# Point mutations in a minibinder against a bacterial DUF1801 protein

The binder covered a surface of its target, a bacterial DUF1801 domain-containing protein, that was built from β-strands, their adjoining loops and one side of a helix. Aromatic and aliphatic side chains lay there among several lysines. The binder itself was a helical miniprotein of 66 residues.

Target sequence: MNEDIQSYINKYSNEIIQLFTDLRKLVVDSVSQTVDEKLWAKLPSYYIEDRFIRIIPFKDHINVEAKAVVQYRAELKEFKITPKGMLQIYINQNIPKDILTLIFKETLLG

Starting binder sequence: NNFDDEESYDRFVDIIEPYYEAGELDLVKEFVEWAKKNVSNKKKFIKSLEKLGKYPGFKELIKLVQ

A model of the two together, with the target as the first chain:
């Protein structure tokens, strides 16, 4: 994990740190290509060229910004999706790994 | 990493808006202070921030950039 991102996430609860870590691993594992991990506007961001995913932590949930999220609304009915198309995953929810793998792959390789 | 066009300013505001709605005003202020130091076009960034004008506390937030 990038040191700047580690410093950023360390101010959050252990539950958010764990959820963030699990989502980060899923982003990296969803594609075989090298994913560039960096901060954009202080937000953890994952790039292949100009295509990106952001993992945006809050006190009790994480917003996932990925272009393909809106294409999977039917599969994500148990989750909230913001008006701007960000997927919200709360600390008491299980990560939808299979669907997110598709979303991350389509977003980064699109 | 680029914070250099209107699209990136609008994306930044869209991303921080949920923090504002959640009442995380200190964190919003931190993001806005960062943006102020890193934007290439302050006037255009302020215009993007006006989208948040419908929320309580906007007057104090906008003072940080003006």
């Amino acid at each position: 994990m990038n040191e700047d991102i580690q410093s950023y996430i360390n101010k959050y609860s252990n539950e958010i740190i764990q959820l963030f870590t699990d989502l980060r691993k899923l982003v990296v594992d969803s594609v075989s290509q090298t994913v560039d991990e960096k901060l954009w506007a202080k937000l953890p961001s994952y790039y292949i060229e100009d295509r990106f995913i952001r993992i945006i932590p809050f006190k009790d949930h994480i917003n996932v910004e990925a272009k393909a999220v809106v294409q999977y609304r039917a599969e994500l009915k148990e989750f909230k999706i913001t008006p701007k198309g960000m997927l919200q995953i709360y600390i008491n929810q299980n990560i939808p790994k299979d669907i997110l793998t598709l979303i991350f792959k389509e977003t980064l390789l699109g | 990493n680029n914070f250099d066009d209107e699209e990136s300013y609008d994306r930044f505001v869209d991303i921080i808006e949920p923090y504002y709605e959640a009442g995380e005003l200190d964190l919003v202020k931190e993001f806005v202070e960062w943006a102020k130091k890193n934007v290439s076009n302050k006037k255009k960034f302020i215009k993007s921030l006006e989208k948040l004008g419908k929320y309580p506390g906007f007057k104090e937030l906008i003072k940080l950039v003006q």

In the starting model, the binder's first helix ran across the target, with Phe12 against target Ala41, Ile15 against target Trp40, Leu43, Ile56 and Met86, and Tyr19 against target Ile56, Pro57 and Phe58. The second helix brought Glu30, Phe31 and Trp34 up to target Lys42.

Each mutant was made from, and compared with, the best design available at the time, called the reference. However plausible they seem, all structures and binding effects below were computed, not measured.

## Glu17→Tyr + Glu30→Gln

This double mutant was a poorer predicted binder than the starting design. Glu17, in the first helix, had made no lasting contact with the target, whereas Glu30, in the second, had formed salt bridges with target Lys11 and Lys42. Glutamine has a similar shape but no charge, so losing that attraction was a reasonable explanation. The mutant could not be placed reliably on the target, however, and the effects of the two mutations could not be separated.

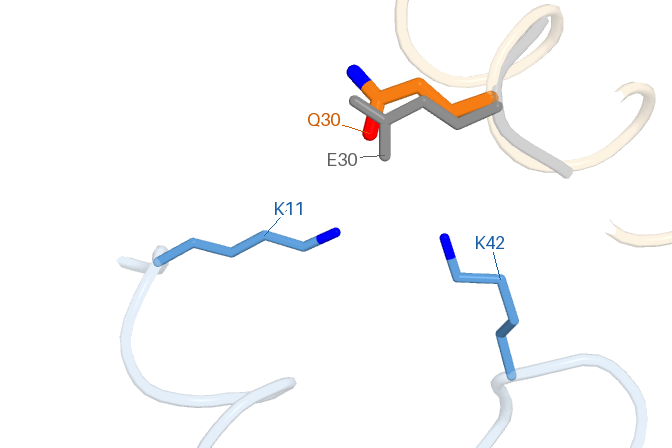
Glu30→Gln, overlaid on the earlier design's pose near target Lys11 and Lys42, with the old side chain in gray, the new one in orange and target residues in blue. Each close-up shows one of several predicted models, with close polar atoms joined by dashes; the text follows the consensus of the predictions, so the two can differ.

## Ser8→Ala

Computed binding was essentially unchanged. Serine and alanine alike only grazed target Trp40 from this position in the first helix, suggesting that the hydroxyl had contributed little. A new contact between binder Asn1 and target Phe52 brought no evident benefit.

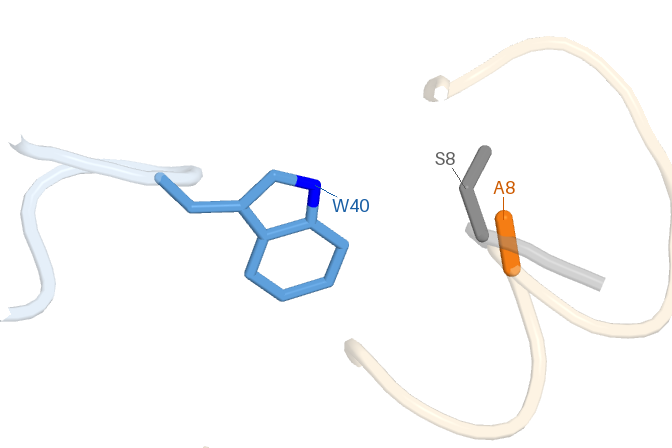
Ser8→Ala beside target Trp40.

## Pro18→Asp

This mutant was predicted to bind much more tightly and became the reference. Pro18 had rested against target Phe58 from within the first helix. Aspartate kept that contact and added a salt bridge to target Lys84, on a loop. Binder Glu17 also paired with the lysine, while Asp14 exchanged its own salt bridge there for a backbone hydrogen bond. Elsewhere, binder Phe3 gained contact with target Ala41, while Arg11 left target Phe52 and Ile15 left target Met86.

The gain probably had more than one source. Acidic side chains now clustered around a positive charge, and the helix was rid of a proline, which cannot donate the backbone hydrogen bond that a regular helix uses.

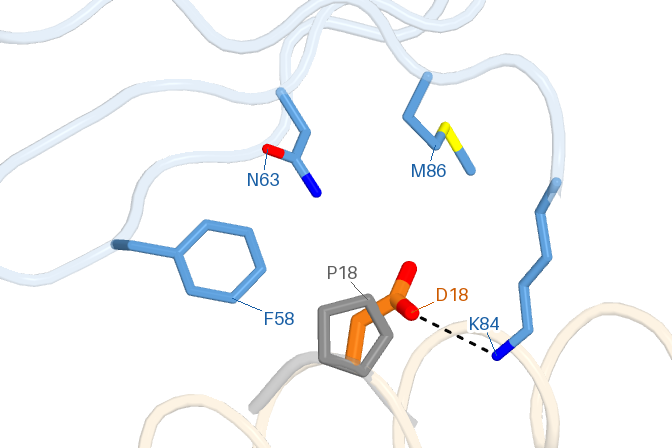
Pro18→Asp with target Phe58, Asn63, Lys84 and Met86.

## Tyr19→Val

Computed binding went down. From the first helix, Tyr19 had lain against target Ile56 and Phe58 and hydrogen-bonded to the backbone of target Pro57. Valine, short and without a hydroxyl, retained only the Phe58 contact. Binder Asp18 also lost touch with Phe58, although Phe12 gained target Leu43. The site appeared to suit a large aromatic side chain better than a small branched one, and Tyr19 was kept.

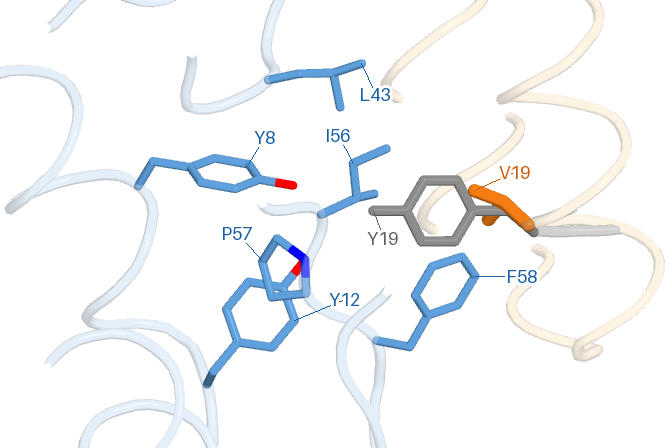
Tyr19→Val among target Tyr8, Tyr12, Leu43, Ile56, Pro57 and Phe58.

## Asn1→Gln

Lengthening the first residue left predicted affinity about where it was. Asn1 had no persistent partner in the reference, and glutamine merely brushed target Lys38 and Trp40. Such glancing contacts at a chain end, which is usually mobile, were probably worth little.

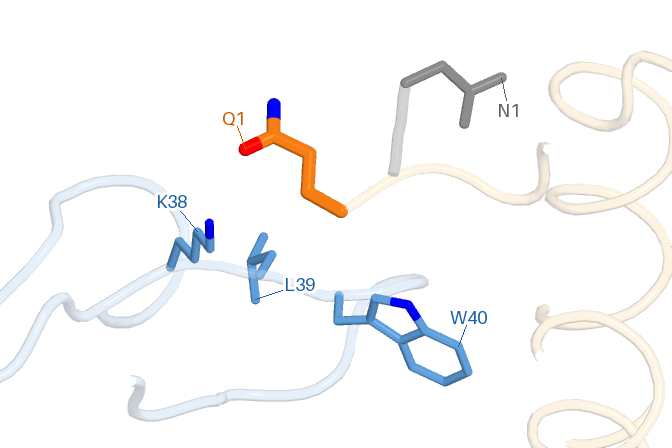
Asn1→Gln near target Lys38, Leu39 and Trp40, with the old binder overlaid on the new pose.

## Phe3→Met + Trp34→Tyr

The pair made no appreciable difference to computed binding. In the N-terminal loop, Phe3 had touched target Trp40 and Ala41, and methionine kept only Ala41, while binder Ser8 settled against Trp40. In the second helix, tyrosine reproduced the contacts of Trp34 with target Ala41 and Lys42. The smaller ring seemed sufficient to cover that loop, but the mutant offered no advantage and was set aside.

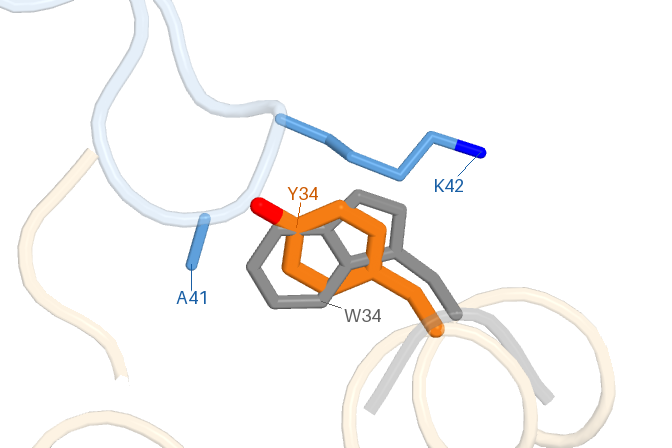
Trp34→Tyr against target Ala41 and Lys42.

## Asn2→Asp

This mutant was predicted to bind about as well as the reference. Aspartate preserved the backbone hydrogen bond from position 2 to target Trp40 and added a salt bridge to target Lys38. An ion pair on an exposed terminal loop competes with water and restricts motion, which may explain why the extra contact yielded nothing.

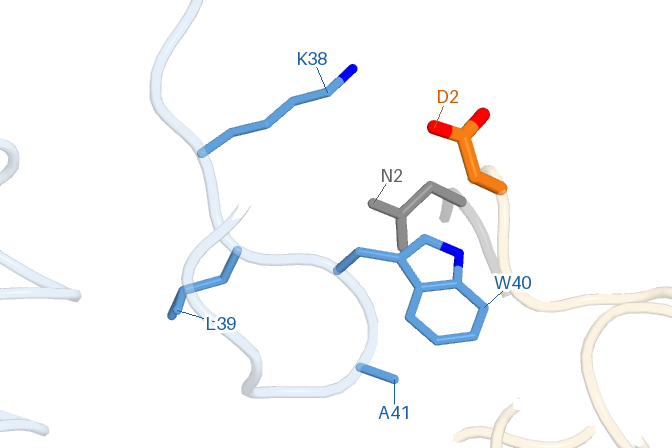
Asn2→Asp with target Lys38, Leu39, Trp40 and Ala41.

## Phe3→Leu

Computed binding again held steady. Where the phenyl ring had lain against target Trp40 and Ala41, leucine only skimmed Ala41. Together with the methionine mutant, this suggested that the aromatic contact at position 3 was dispensable.

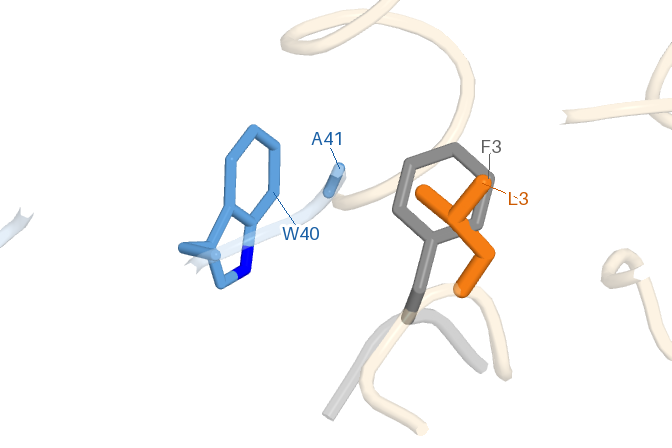
Phe3→Leu beside target Trp40 and Ala41.

## Glu17→Lys

The charge reversal was expected to have little effect on affinity. Glu17 had paired with target Lys84, whereas lysine found no stable partner. Binder Asp18 lost its salt bridge to Lys84 too, and Ile15 lost target Ile56, but Asp14 switched from its backbone hydrogen bond back to a salt bridge with Lys84.

The acidic residues of this helix could apparently stand in for one another. By inference, the earlier benefit of Pro18→Asp had not rested solely on the salt bridge from Asp18.

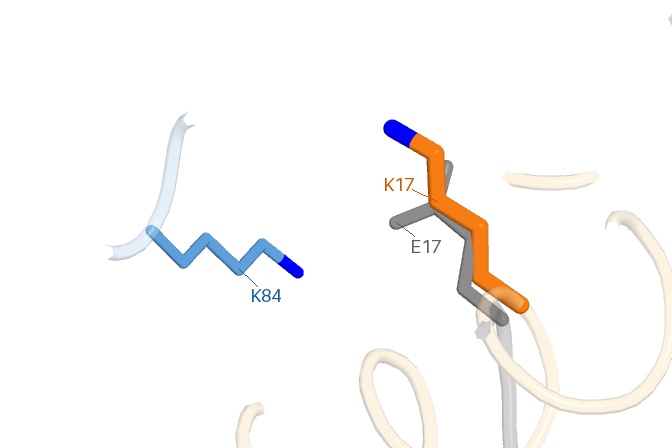
Glu17→Lys near target Lys84.

## Phe3→Ala

Cutting this side chain back to a methyl group left the mutant a comparable predicted binder. Alanine lost the contacts with target Trp40 and Ala41, and binder Phe31 moved against Ala41. Farther away, binder Ile15 and Tyr19 both left target Ile56, and Tyr19 lost its hydrogen bond to target Pro57.

Position 3 had thus tolerated methionine, leucine and alanine. The result also cautioned against blaming the decline with Tyr19→Val on the missing hydrogen bond alone, since that bond disappeared here without evident cost.

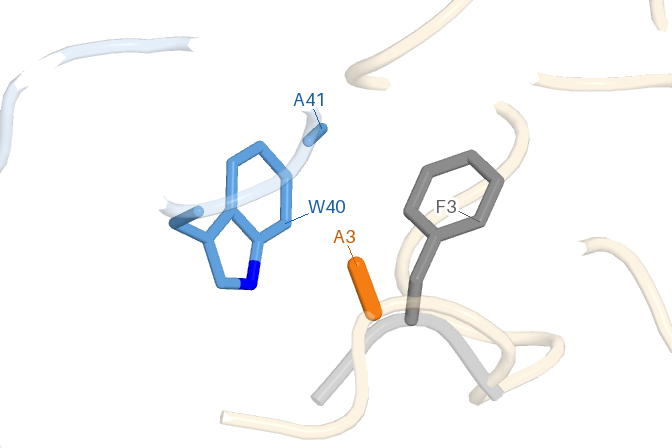
Phe3→Ala beside target Trp40 and Ala41.

## Leu27→Phe + Phe31→Ile

Computed binding neither rose nor fell appreciably with these mutations in the second helix. Leu27 had been only marginally in contact with target Tyr8, Lys11 and Tyr12, and phenylalanine settled against Tyr8. Phe31 had met target Tyr8, Lys42 and Leu43, but isoleucine hardly reached even Ala41. Binder Arg11 regained target Phe52, and Glu30 stopped resting against target Lys42. Hydrophobic contact gained at position 27 may have offset that lost at position 31, though neither mutation was tested alone.

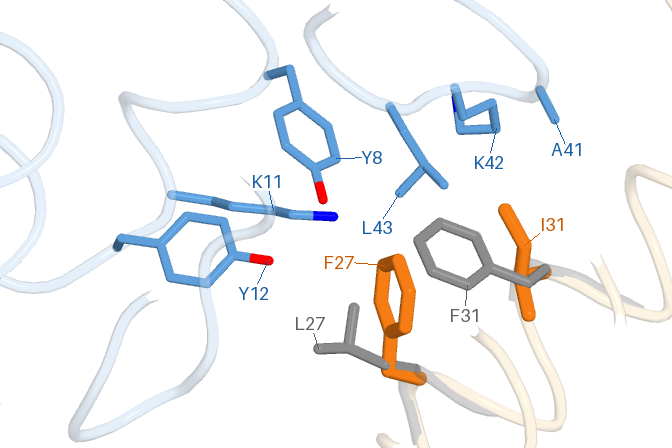
Leu27→Phe + Phe31→Ile with target Tyr8, Lys11, Tyr12, Ala41, Lys42 and Leu43.

## Leu27→Glu

This mutation was expected to enhance affinity, and it was carried forward into the new reference. In place of leucine's marginal contacts, glutamate formed a salt bridge with Lys11 on the target helix. The only loss elsewhere was the close contact between binder Glu30 and target Lys42. A nonpolar side chain had been facing a charged, polar patch, and a carboxylate presumably complemented it better. Unlike Asp2, this acid was held on a helix, which may have made its ion pair more productive.

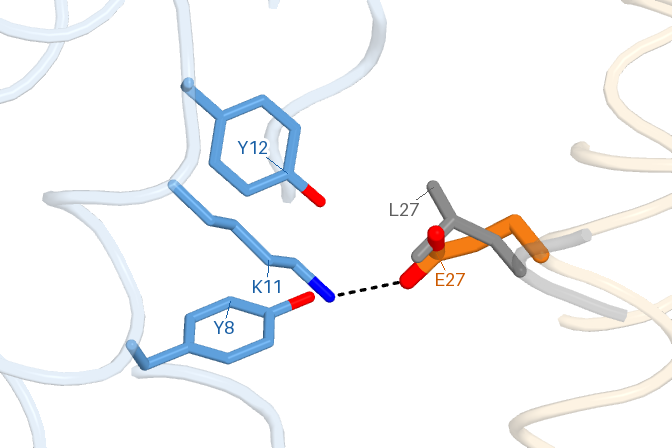
Leu27→Glu facing target Tyr8, Lys11 and Tyr12.

## Glu24→Pro

Computed binding went down sharply. Glu24, in the loop between the first two helices, had lain against target Phe58 and Lys59 and hydrogen-bonded to the backbone of Lys59, despite the nearby negative charge of target Asp60. Proline maintained none of these contacts. It lacks both the reach and the polar tip of glutamate, and its rigid ring may also have distorted the loop.

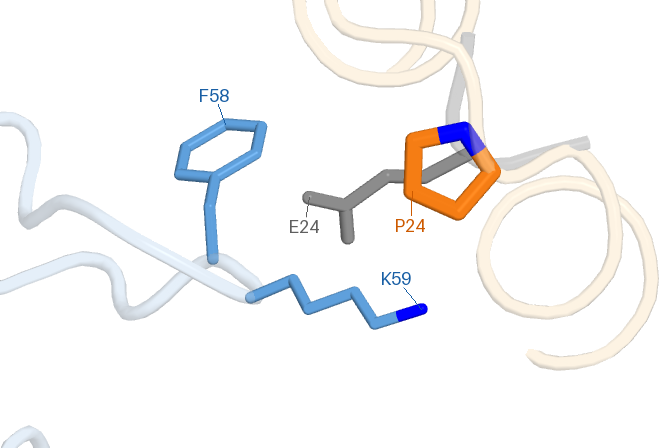
Glu24→Pro near target Phe58 and Lys59.

## Glu24→Asp

The mutant was predicted to bind more weakly. Aspartate kept the negative charge but, being shorter by a methylene group, only grazed target Lys59 and lost both the hydrogen bond and the Phe58 contact. Charge alone was evidently insufficient. Both substitutions at position 24 fitted the idea that glutamate's length was needed to reach the target loop.

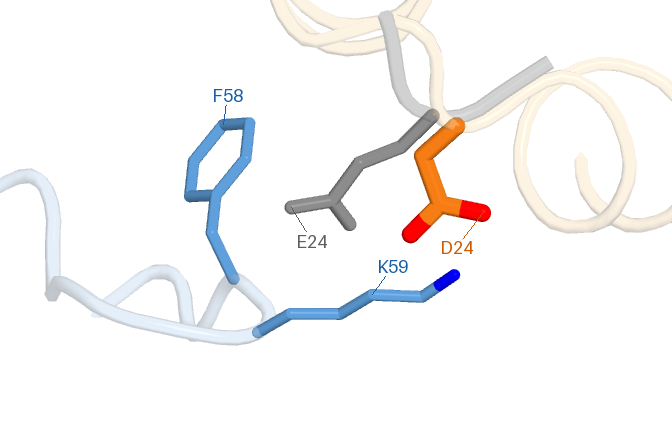
Glu24→Asp near target Phe58 and Lys59.

## Phe45→Tyr

Adding a hydroxyl here was expected to reduce affinity. Position 45 lay in the third helix, and neither residue made sustained contact with the target, so the interface offered no explanation. The polar group might have disturbed the binder's own packing, but that remained conjecture.

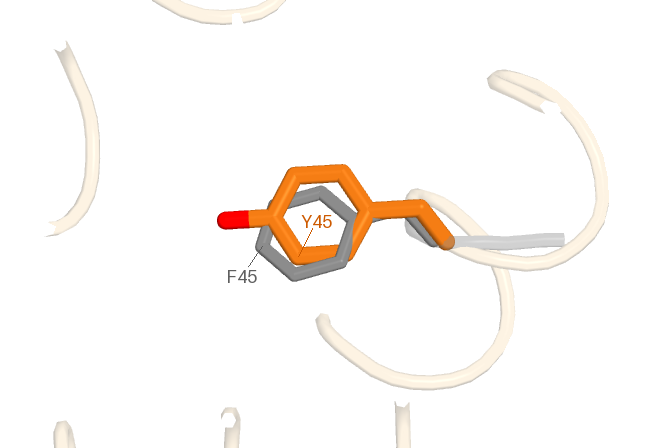
Phe45→Tyr, with no target residue close enough to be drawn.

## Phe12→Asn + Glu30→Ile

This combination was a much poorer predicted binder. Phe12, in the first helix, had covered target Trp40 and Ala41, and asparagine kept only Trp40, with binder Phe31 taking up contact with Ala41. Isoleucine at position 30 leaned on target Lys42 but could not replace the salt bridge from Glu30 to target Lys11.

The mutant thus put a polar group on a hydrophobic patch and a hydrophobic group beside lysines, and either mismatch could have been responsible. As with the Gln30 mutant, computed binding fell when this acid was removed, but in both cases another mutation came with it.

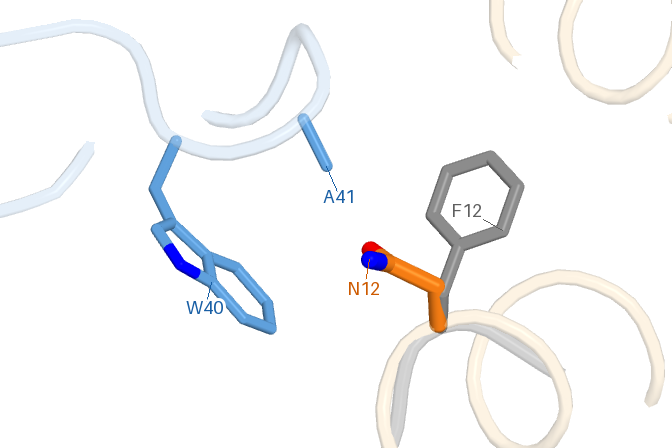
Phe12→Asn beside target Trp40 and Ala41.

## Phe12→Ile + Phe31→Arg

Computed binding went up, and this mutant replaced the reference. Ile12 gave up target Trp40 but kept a nonpolar contact with target Ala41. Phe31 had lain against target Lys42 and Leu43. Arginine stayed against Lys42 and added hydrogen bonds to target Tyr8 and to the backbone of Ala41 and Lys42. Binder Ile15 lost target Ile56, and Glu24 was no longer close to target Asp60.

A guanidinium group can donate hydrogen bonds to exposed backbone carbonyls, which a phenyl ring cannot do. That was an attractive explanation, but the improvement could be credited only to the pair.

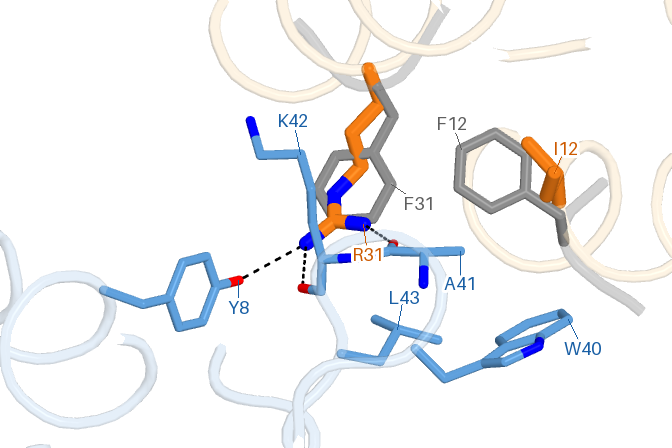
Phe12→Ile + Phe31→Arg with target Tyr8, Trp40, Ala41, Lys42 and Leu43.

## Ala22→Phe + Glu27→Arg

This mutant was predicted to bind more weakly and was not retained. Ala22, in the first helix, had touched target Phe58, and phenylalanine extended the contact to target His61 and Gln88. Arg27 lay against target Lys11 and Tyr12 and hydrogen-bonded to Tyr12, but it replaced the salt bridge to Lys11 with a close approach of like charges. New salt bridges joined binder Asp14 to target Lys84 and Glu30 to target Lys42, while Arg31 gained target Leu43 and Tyr19 lost target Ile56.

A broader interface therefore did not ensure better computed binding. Repulsion from Lys11 would agree with the benefit of Leu27→Glu, although a cost from Phe22 could not be excluded.

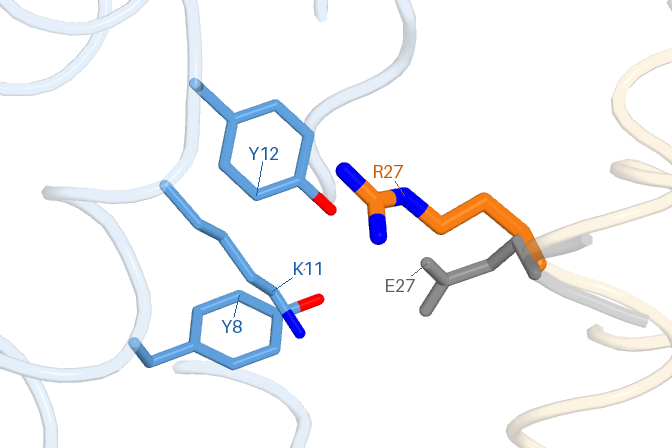
Glu27→Arg facing target Tyr8, Lys11 and Tyr12.

## The resulting design

The best design carried Phe12→Ile + Pro18→Asp + Leu27→Glu + Phe31→Arg. It was a far better predicted binder than the starting design, and its interface was modelled with confidence.

Final binder sequence: NNFDDEESYDRIVDIIEDYYEAGELDEVKERVEWAKKNVSNKKKFIKSLEKLGKYPGFKELIKLVQ

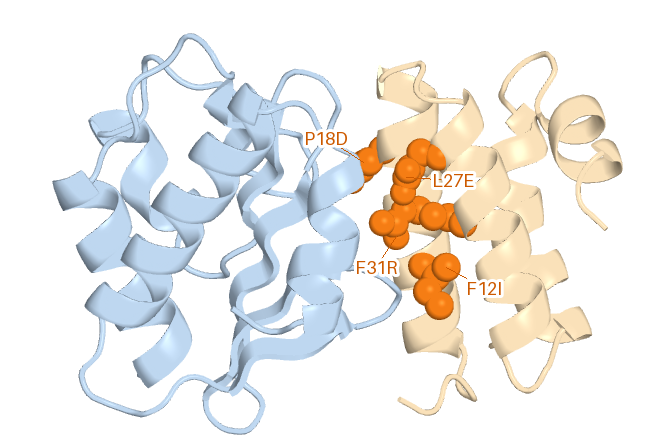
The whole final complex, with the target in pale blue, the binder in pale orange and the side chains that differ from the start as orange spheres.

## What the target asks of a binder

The predictions favored a hydrophobic center bordered by acids facing the target's lysines. At the center, binder Ile12 and Trp34 covered target Ala41, Ile15 met target Leu43, and Tyr19 spanned target Ile56 and Phe58. Position 19 did better with tyrosine than with valine, and position 12 appeared to suit a nonpolar residue.

At the border, the favored residues were aspartate rather than proline at position 18, part of an acidic group around target Lys84, and glutamate at position 27, facing target Lys11. Glutamate at position 30 shared that lysine and was probably worth keeping. Position 24 needed glutamate's reach to meet the backbone of target Lys59. Arginine at position 31, favored in combination with Ile12, supplied hydrogen bonds to target Tyr8 and the Ala41–Lys42 backbone.

The predictions argued against shortening the side chains at positions 19 and 24, against tyrosine at position 45 and, less certainly, against a positive charge at position 27 or an uncharged residue at position 30. The mutations tried at positions 1, 2, 3 and 8 altered contacts little or to no effect on computed binding, leaving the first two helices and the loop between them to carry the interface.